Scientist: The target is the anti-sigma 70 protein from Straboviridae: MLEDIRDIFAVVSILIKFEREDIFQNPNLFIEFLNELGFRSNGRALTRQNFTKMIQSLSEADKTEMIEEFNEGHKAIYAMIEMHTNRG

The starting antibody Fv, numbered sequentially along each chain, is: VH: EVQLVESGAEVKKPGASVKVSCKASGYSLRAHDLHWVRQAPGQRLEWMGWIHPHLGVTKYSQKFQDRVTITRDTSASTAYMELSSLRSEDTAIYYCAREAASSSSSSGYFHFGTLDYWGQGTLVTVSS VL: QSALTQPASVSGSPGQSITISCTGTSSNIGRYNSVSWFQQHPGKAPKLMLYDVSKRPSGVSSRFSGSKSGNTASLTISGLQAEDEADYYCSSLASRTTLVFGGGTKLTVL

Modelled complex:
Amino acid sequence: MLEDIRDIFAVVSILIKFEREDIFQNPNLFIEFLNELGFRSNGRALTRQNFTKMIQSLSEADKTEMIEEFNEGHKAIYAMIEMHTNRG
Amino acid sequence: EVQLVESGAEVKKPGASVKVSCKASGYSLRAHDLHWVRQAPGQRLEWMGWIHPHLGVTKYSQKFQDRVTITRDTSASTAYMELSSLRSEDTAIYYCAREAASSSSSSGYFHFGTLDYWGQGTLVTVSS
Amino acid sequence: QSALTQPASVSGSPGQSITISCTGTSSNIGRYNSVSWFQQHPGKAPKLMLYDVSKRPSGVSSRFSGSKSGNTASLTISGLQAEDEADYYCSSLASRTTLVFGGGTKLTVL
């Protein structure tokens, strides 16, 4: 679980480096991209809902570690989650 | 106590390949991108490429992309640069250099290119 | 890969200030706030002196300062000391994934 989250953050940091922010700026495309790479949540395919819950379940210590190691990935993932929590 | 220790000097003939190693200590190799930069005697620094050690993703300078291969072994905390089809103009000191981790974006840009720690350099001499 | 342009040499007396320029284009220095400066003594690896145009790593003297205007970055060394005699290189992002270095400047302290 935590290693998969670290790998997801690393993938986002690489997408940023290669100017492919378009892949994670579309939430549905990003979830499909992660599923194609083989990421799962408790053995189930990722959905926008279970991905958001997985990221939001990180402890403060885990968040600090991700900020120190994958800061740009952390910002992009939380920005995407904030887009998804937009309510009318 | 961050250190990057490179392999020893090498003498090669034209047409051969060389593989230089860079052993990292004092930090987790996978936490920082690693760059290779060379310097011919009395000449400027020349960027060759980088590797993302966690994922193994690389980017190479257009000048070197047909001849350079950058790899890593995270279990050994070591990165490698291999340059093939050597010529006399490849005689240079080859440095590995660590990219500082970006903490946050003050300008909105991804902050690559801050090379905070360098190896001691590896002299590669190419002569017939 | 295009080099950033630096003067070949500069000189100054102990206690004086000097400035080394680093000129690029709107595609590198003009686009990114990623200018670094490196000091290199003979036979030694480069040492990072400034990054992100003007920021100093821990342990680097406040005598070293940096700025940028348009496509030109500047390194200023105040209170010159004999130990400052070295080669100085600038670098910048040339894209989000690539770097370029300047040709280097030899600083002589007399």

Colleague: All structures and outcomes here are model predictions, untested by experiment.

Scientist: Does the VH F110L/F112S design improve binding to the target?

Colleague: No, it is a predicted regression. Both substitutions remove aromatic rings from CDR-H3. Neither this design nor the starting one docks convincingly, so contacts cannot explain the difference. The starting design remains our template.

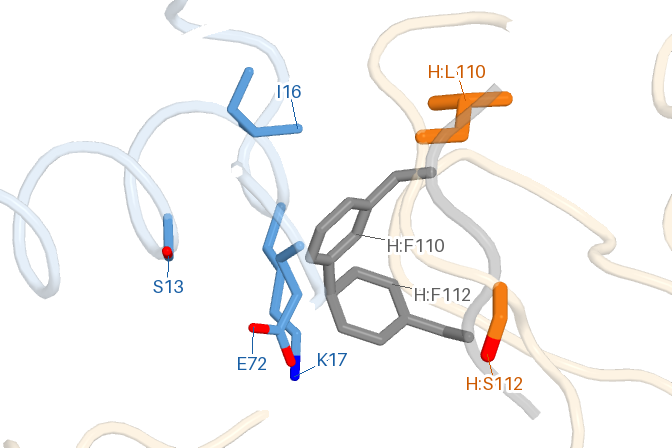
VH F110L/F112S near target S13, I16, K17 and E72, with old side chains gray, new ones orange and target residues blue. The close-ups each come from a single predicted structure, whose polar contacts are dashed; the text counts only contacts that most of the models share.

Scientist: Describe how VH V57D/F112L binds compared with the template.

Colleague: More weakly, by prediction. It puts a charge in place of a hydrophobic CDR-H2 residue and again removes the ring at VH 112. With no reliable pose, the cause is unclear.

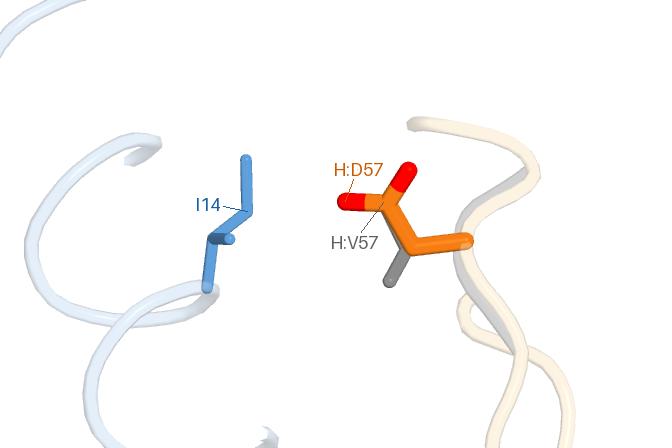
VH V57D beside target I14.

Scientist: Briefly, VH H54L/S105V and binding?

Colleague: The pair improves predicted binding, and a credible pose emerges. VH L54 in CDR-H2 rests against target D7 and A10, while VH V105 in CDR-H3 meets target M80. Both replace polar side chains with nonpolar ones, which may suit these helical surfaces, though their contributions cannot be separated. This becomes the template.

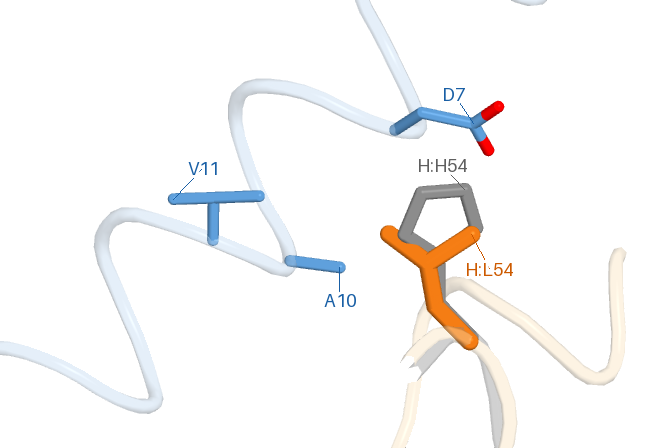
VH H54L with target D7, A10 and V11.

Scientist: Any binding benefit from VH V57T/F110W?

Colleague: None, it is a large predicted liability, and the pose becomes uncertain. In the template, VH V57 lies against target I14 and F18, and VH F110 against target I16. Threonine brings a hydroxyl to a greasy patch, and tryptophan may be too bulky. Either could be responsible.

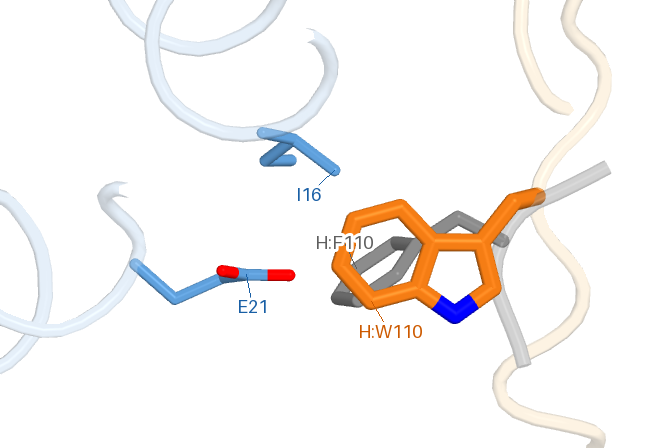
VH F110W with target I16 and E21.

Scientist: If VH A31F/H52E were adopted, would it be worth keeping?

Colleague: No, predicted binding declines sharply, leaving no dependable pose. VH A31 in CDR-H1 touches target F70, and its backbone hydrogen-bonds to target H74. VH H52 in CDR-H2 hydrogen-bonds to the backbone of target A10 and contacts A10 and I14. Phenylalanine may crowd the first site, while glutamate, normally charged, cannot donate a bond to a backbone carbonyl.

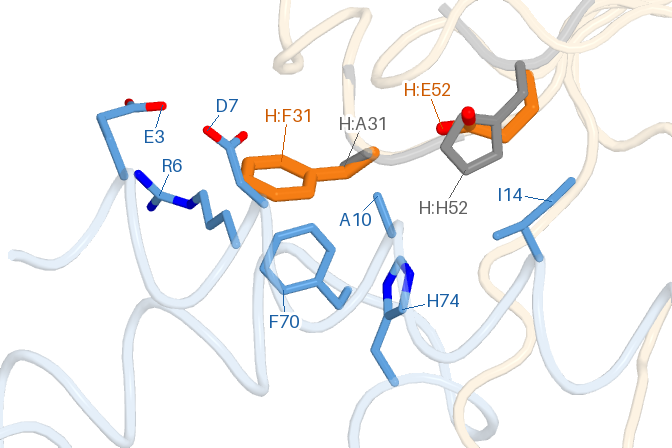
VH A31F/H52E with target residues including A10, I14, F70 and H74.

Scientist: Is VH V57Y/F112D an improvement?

Colleague: No, a major predicted regression, with no trustworthy docking. Tyrosine may not fit where VH V57 meets target I14 and F18. VH F112 covers target I16 and K17, and aspartate gives up that nonpolar surface, even though its charge might seem to suit the lysine.

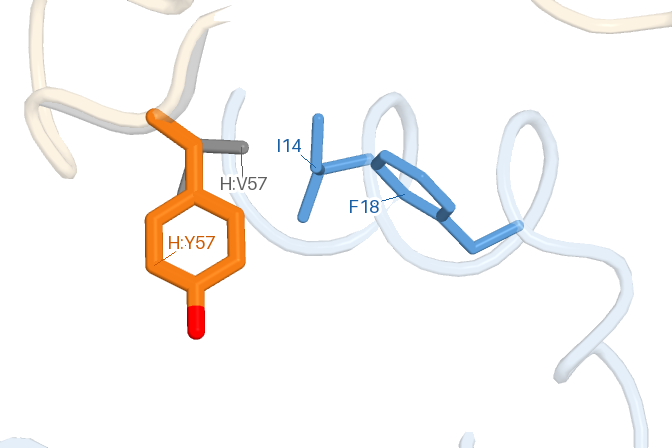
VH V57Y with target I14 and F18.

Scientist: How does VH A101P/S102P compare with the template?

Colleague: It is predicted to bind more tightly. Before, these CDR-H3 residues make backbone hydrogen bonds to target N71 and G73, and VH A101 touches target G73 and H74. The prolines give up those bonds, but VH P101 nestles against target F70, N71 and H74, and VH P102 against target S13. Their rings may also stiffen the loop in a useful shape. The template takes both.

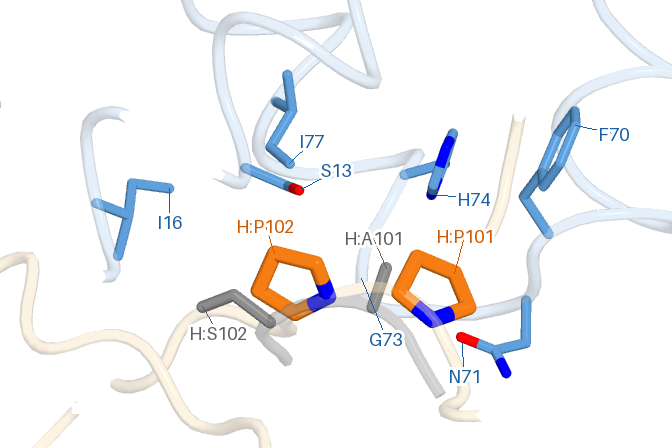
VH A101P/S102P with target residues including S13, F70, N71, G73 and H74.

Scientist: In short, what does VH A31I/V57I do to binding?

Colleague: Essentially nothing, in the prediction. VH 31 trades contact with target F70 for target R6, while VH I57 keeps valine's contacts with target I14 and F18. The extra bulk seems tolerated but unrewarded, so the template stays.

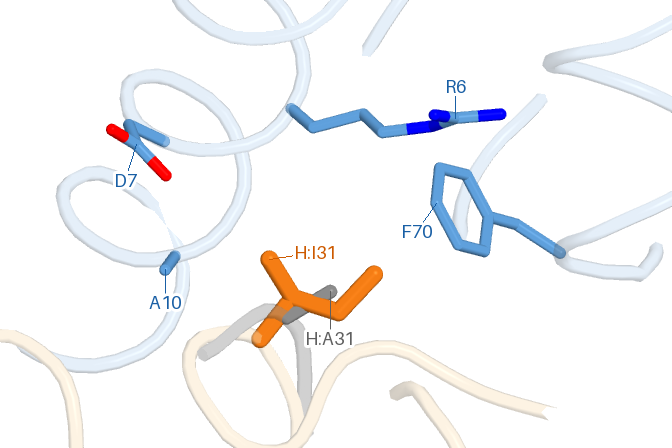
VH A31I with target R6, D7, A10 and F70.

Scientist: Any benefit from VH P102E with VL T97V?

Colleague: None, predicted binding suffers badly and the pose is no longer reliable. Glutamate replaces the rigid ring against target S13 with a flexible, charged chain. VL T97 in CDR-L3 contacts target K17 and F18, and valine keeps its shape but lacks its hydroxyl. The first change looks more disruptive, but neither is isolated.

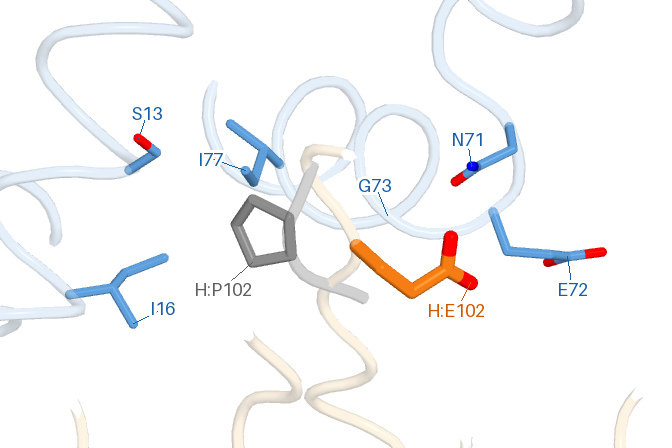
VH P102E with target residues including S13, I16 and G73.

Scientist: Would VH H52R/S104A be worth keeping?

Colleague: No, modelled binding declines. VH R52 retains the bond to the target A10 backbone and the I14 contact, and adds a hydrogen bond to target S13. VH 104 only loses a glancing touch on target A76. However, VH 52 and L54 stop packing against target A10, VH V57 leaves target I14, and VH P101 leaves target H74. The long arginine may gain its bond by displacing its neighbours.

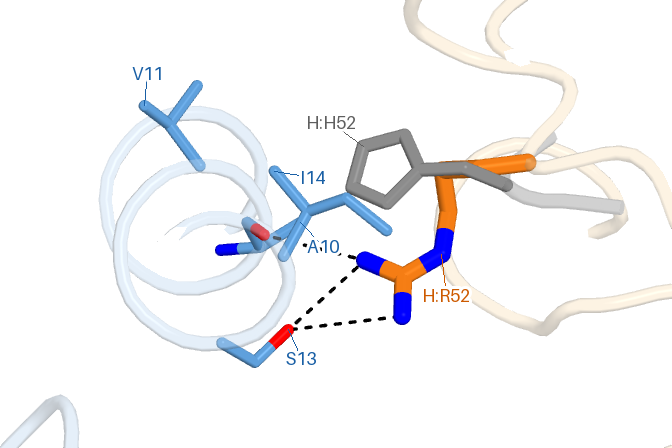
VH H52R with target A10, V11, S13 and I14.

Scientist: Does VH A100S with VL R96Y improve binding?

Colleague: No, it is a severe predicted regression, without a convincing pose. VH A100 only grazes target N71. VL R96 in CDR-L3 does much more, forming a salt bridge with target E21, hydrogen-bonding to the target I16 backbone and lying along target K17 and E19. Tyrosine cannot supply that positive charge, which is the likelier cause.

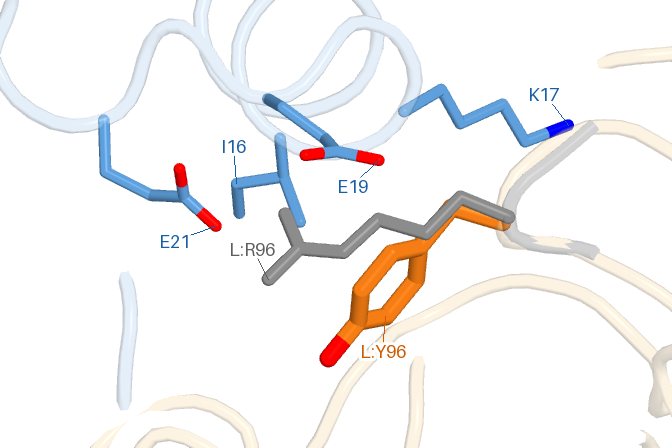
VL R96Y with target I16, K17, E19 and E21.

Scientist: Describe the binding of VH L54H/P101A relative to the template.

Colleague: It is predicted to be far weaker, and the docking becomes uncertain. Both positions revert to their starting residues, removing the leucine against target D7 and A10 and the proline against target F70, N71 and H74. At least one of those earlier substitutions appears important.

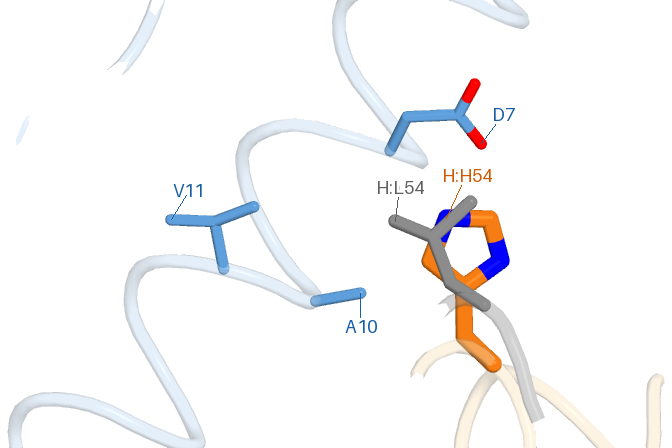
VH L54H with target D7, A10 and V11.

Scientist: Briefly, VH V57I/P102A?

Colleague: No real predicted effect. VH I57 again contacts target I14 and F18. VH A102 loses the packing against target S13 and only brushes target I16, G73, H74 and I77. Proline therefore seems dispensable here if the replacement is small. The template keeps its valine and proline.

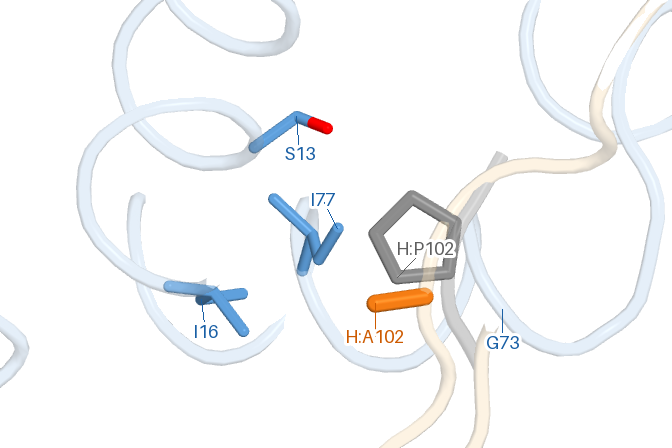
VH P102A with target S13, I16, G73 and I77.

Scientist: Is anything gained from VH H52M/L55M?

Colleague: No, it is a heavy predicted liability, with no well-defined pose. Methionine's side chain cannot reproduce the hydrogen bond from VH H52 to the target A10 backbone. VH L55 only skims target I14 and L37, so losing the histidine seems the more probable cause.

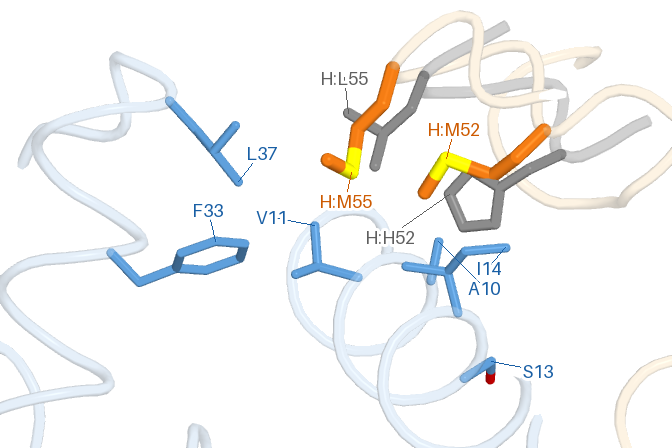
VH H52M/L55M with target residues including A10, I14 and L37.

Scientist: If VH L55F/P101I were adopted, would it earn its place?

Colleague: No, predicted binding falls. VH F55 turns light contact into real packing against target V11, I14 and L37. But VH I101 loses proline's contacts with target F70, N71 and H74, and merely grazes target F9. That loss may outweigh any gain from phenylalanine.

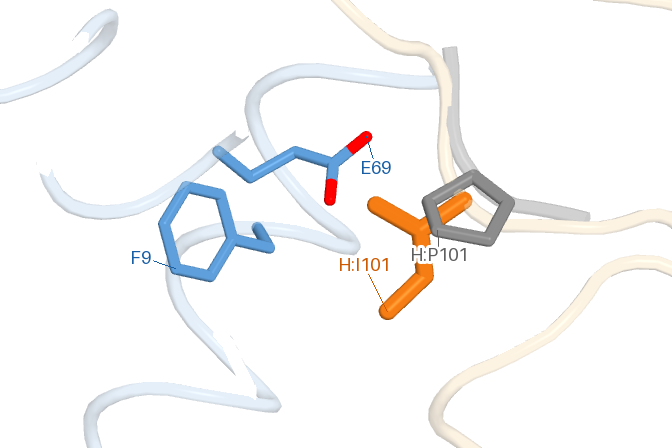
VH P101I with target F9 and E69.

Scientist: Does VH S28N with VL L93A represent an improvement?

Colleague: Yes, a predicted improvement. In CDR-H1, VH S28 only brushes target E69, whereas the longer asparagine hydrogen-bonds to target E3. VL 93 makes no lasting target contact with either residue, and VH V57 loses its contact with target I14. The new bond is a plausible explanation, though an indirect effect from VL A93 is possible. Both join the template.

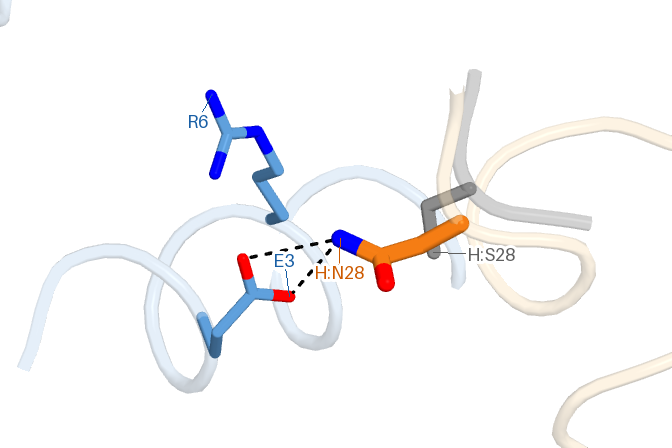
VH S28N with target E3 and R6.

Scientist: How does VH E99R/A100G bind compared with the template?

Colleague: Far more weakly, by prediction, with no credible pose. VH E99 in CDR-H3 forms a salt bridge with target K17, and arginine would turn that attraction into repulsion. VH A100 hardly reaches target N71, but glycine could also loosen the loop.

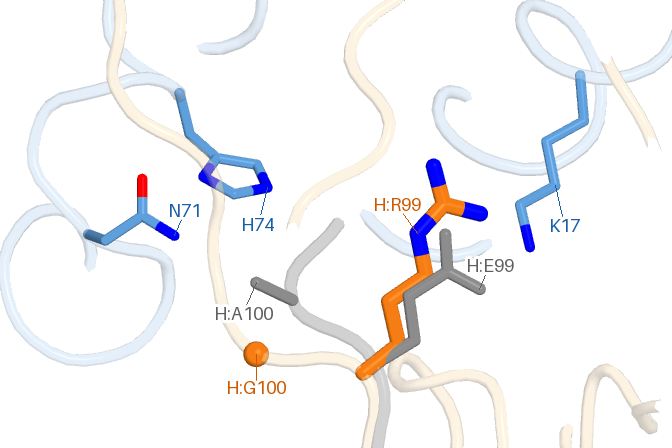
VH E99R/A100G with target K17, N71 and H74.

Scientist: Which design is best overall?

Colleague: The one carrying VH S28N/H54L/A101P/S102P/S105V and VL L93A. It is predicted to bind far better than the starting design, although confidence in its interface is only moderate.

Its sequence is: VH: EVQLVESGAEVKKPGASVKVSCKASGYNLRAHDLHWVRQAPGQRLEWMGWIHPLLGVTKYSQKFQDRVTITRDTSASTAYMELSSLRSEDTAIYYCAREAPPSSVSSGYFHFGTLDYWGQGTLVTVSS VL: QSALTQPASVSGSPGQSITISCTGTSSNIGRYNSVSWFQQHPGKAPKLMLYDVSKRPSGVSSRFSGSKSGNTASLTISGLQAEDEADYYCSSAASRTTLVFGGGTKLTVL

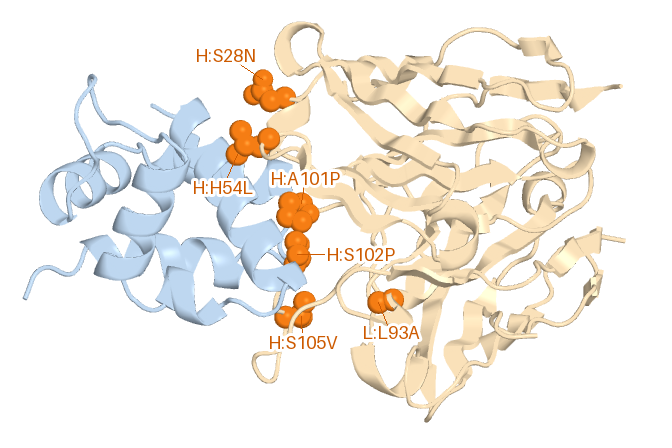
The whole final complex, with the target pale blue, the binder pale orange and side chains that differ from the start as orange spheres.

Scientist: What does this target want from a binder?

Colleague: The predictions favor complementary charges around a nonpolar core. Target K17 pairs with acidic VH D33 and E99, target E21 with VL R96, and target E3 and D7 with VH R30. VH N28 adds a hydrogen bond to target E3.

Aromatic VH W50, F110 and F112 together cover target I14, I16, K17 and F18, assisted by VL T97 and a compact hydrophobic residue, valine or isoleucine, at VH 57. Histidine is favored at VH 52 for its bond to the target A10 backbone, leucine at VH 54 against target D7, and proline at VH 101 against target F70 and H74. VH 102 accepts proline or alanine.

The predictions argue against removing or reversing the paired charges, stripping the CDR-H3 aromatics, putting polar groups on the hydrophobic patch, or gaining one contact at the expense of several nearby. Because every design changes two residues at once, these preferences for individual positions remain inferences.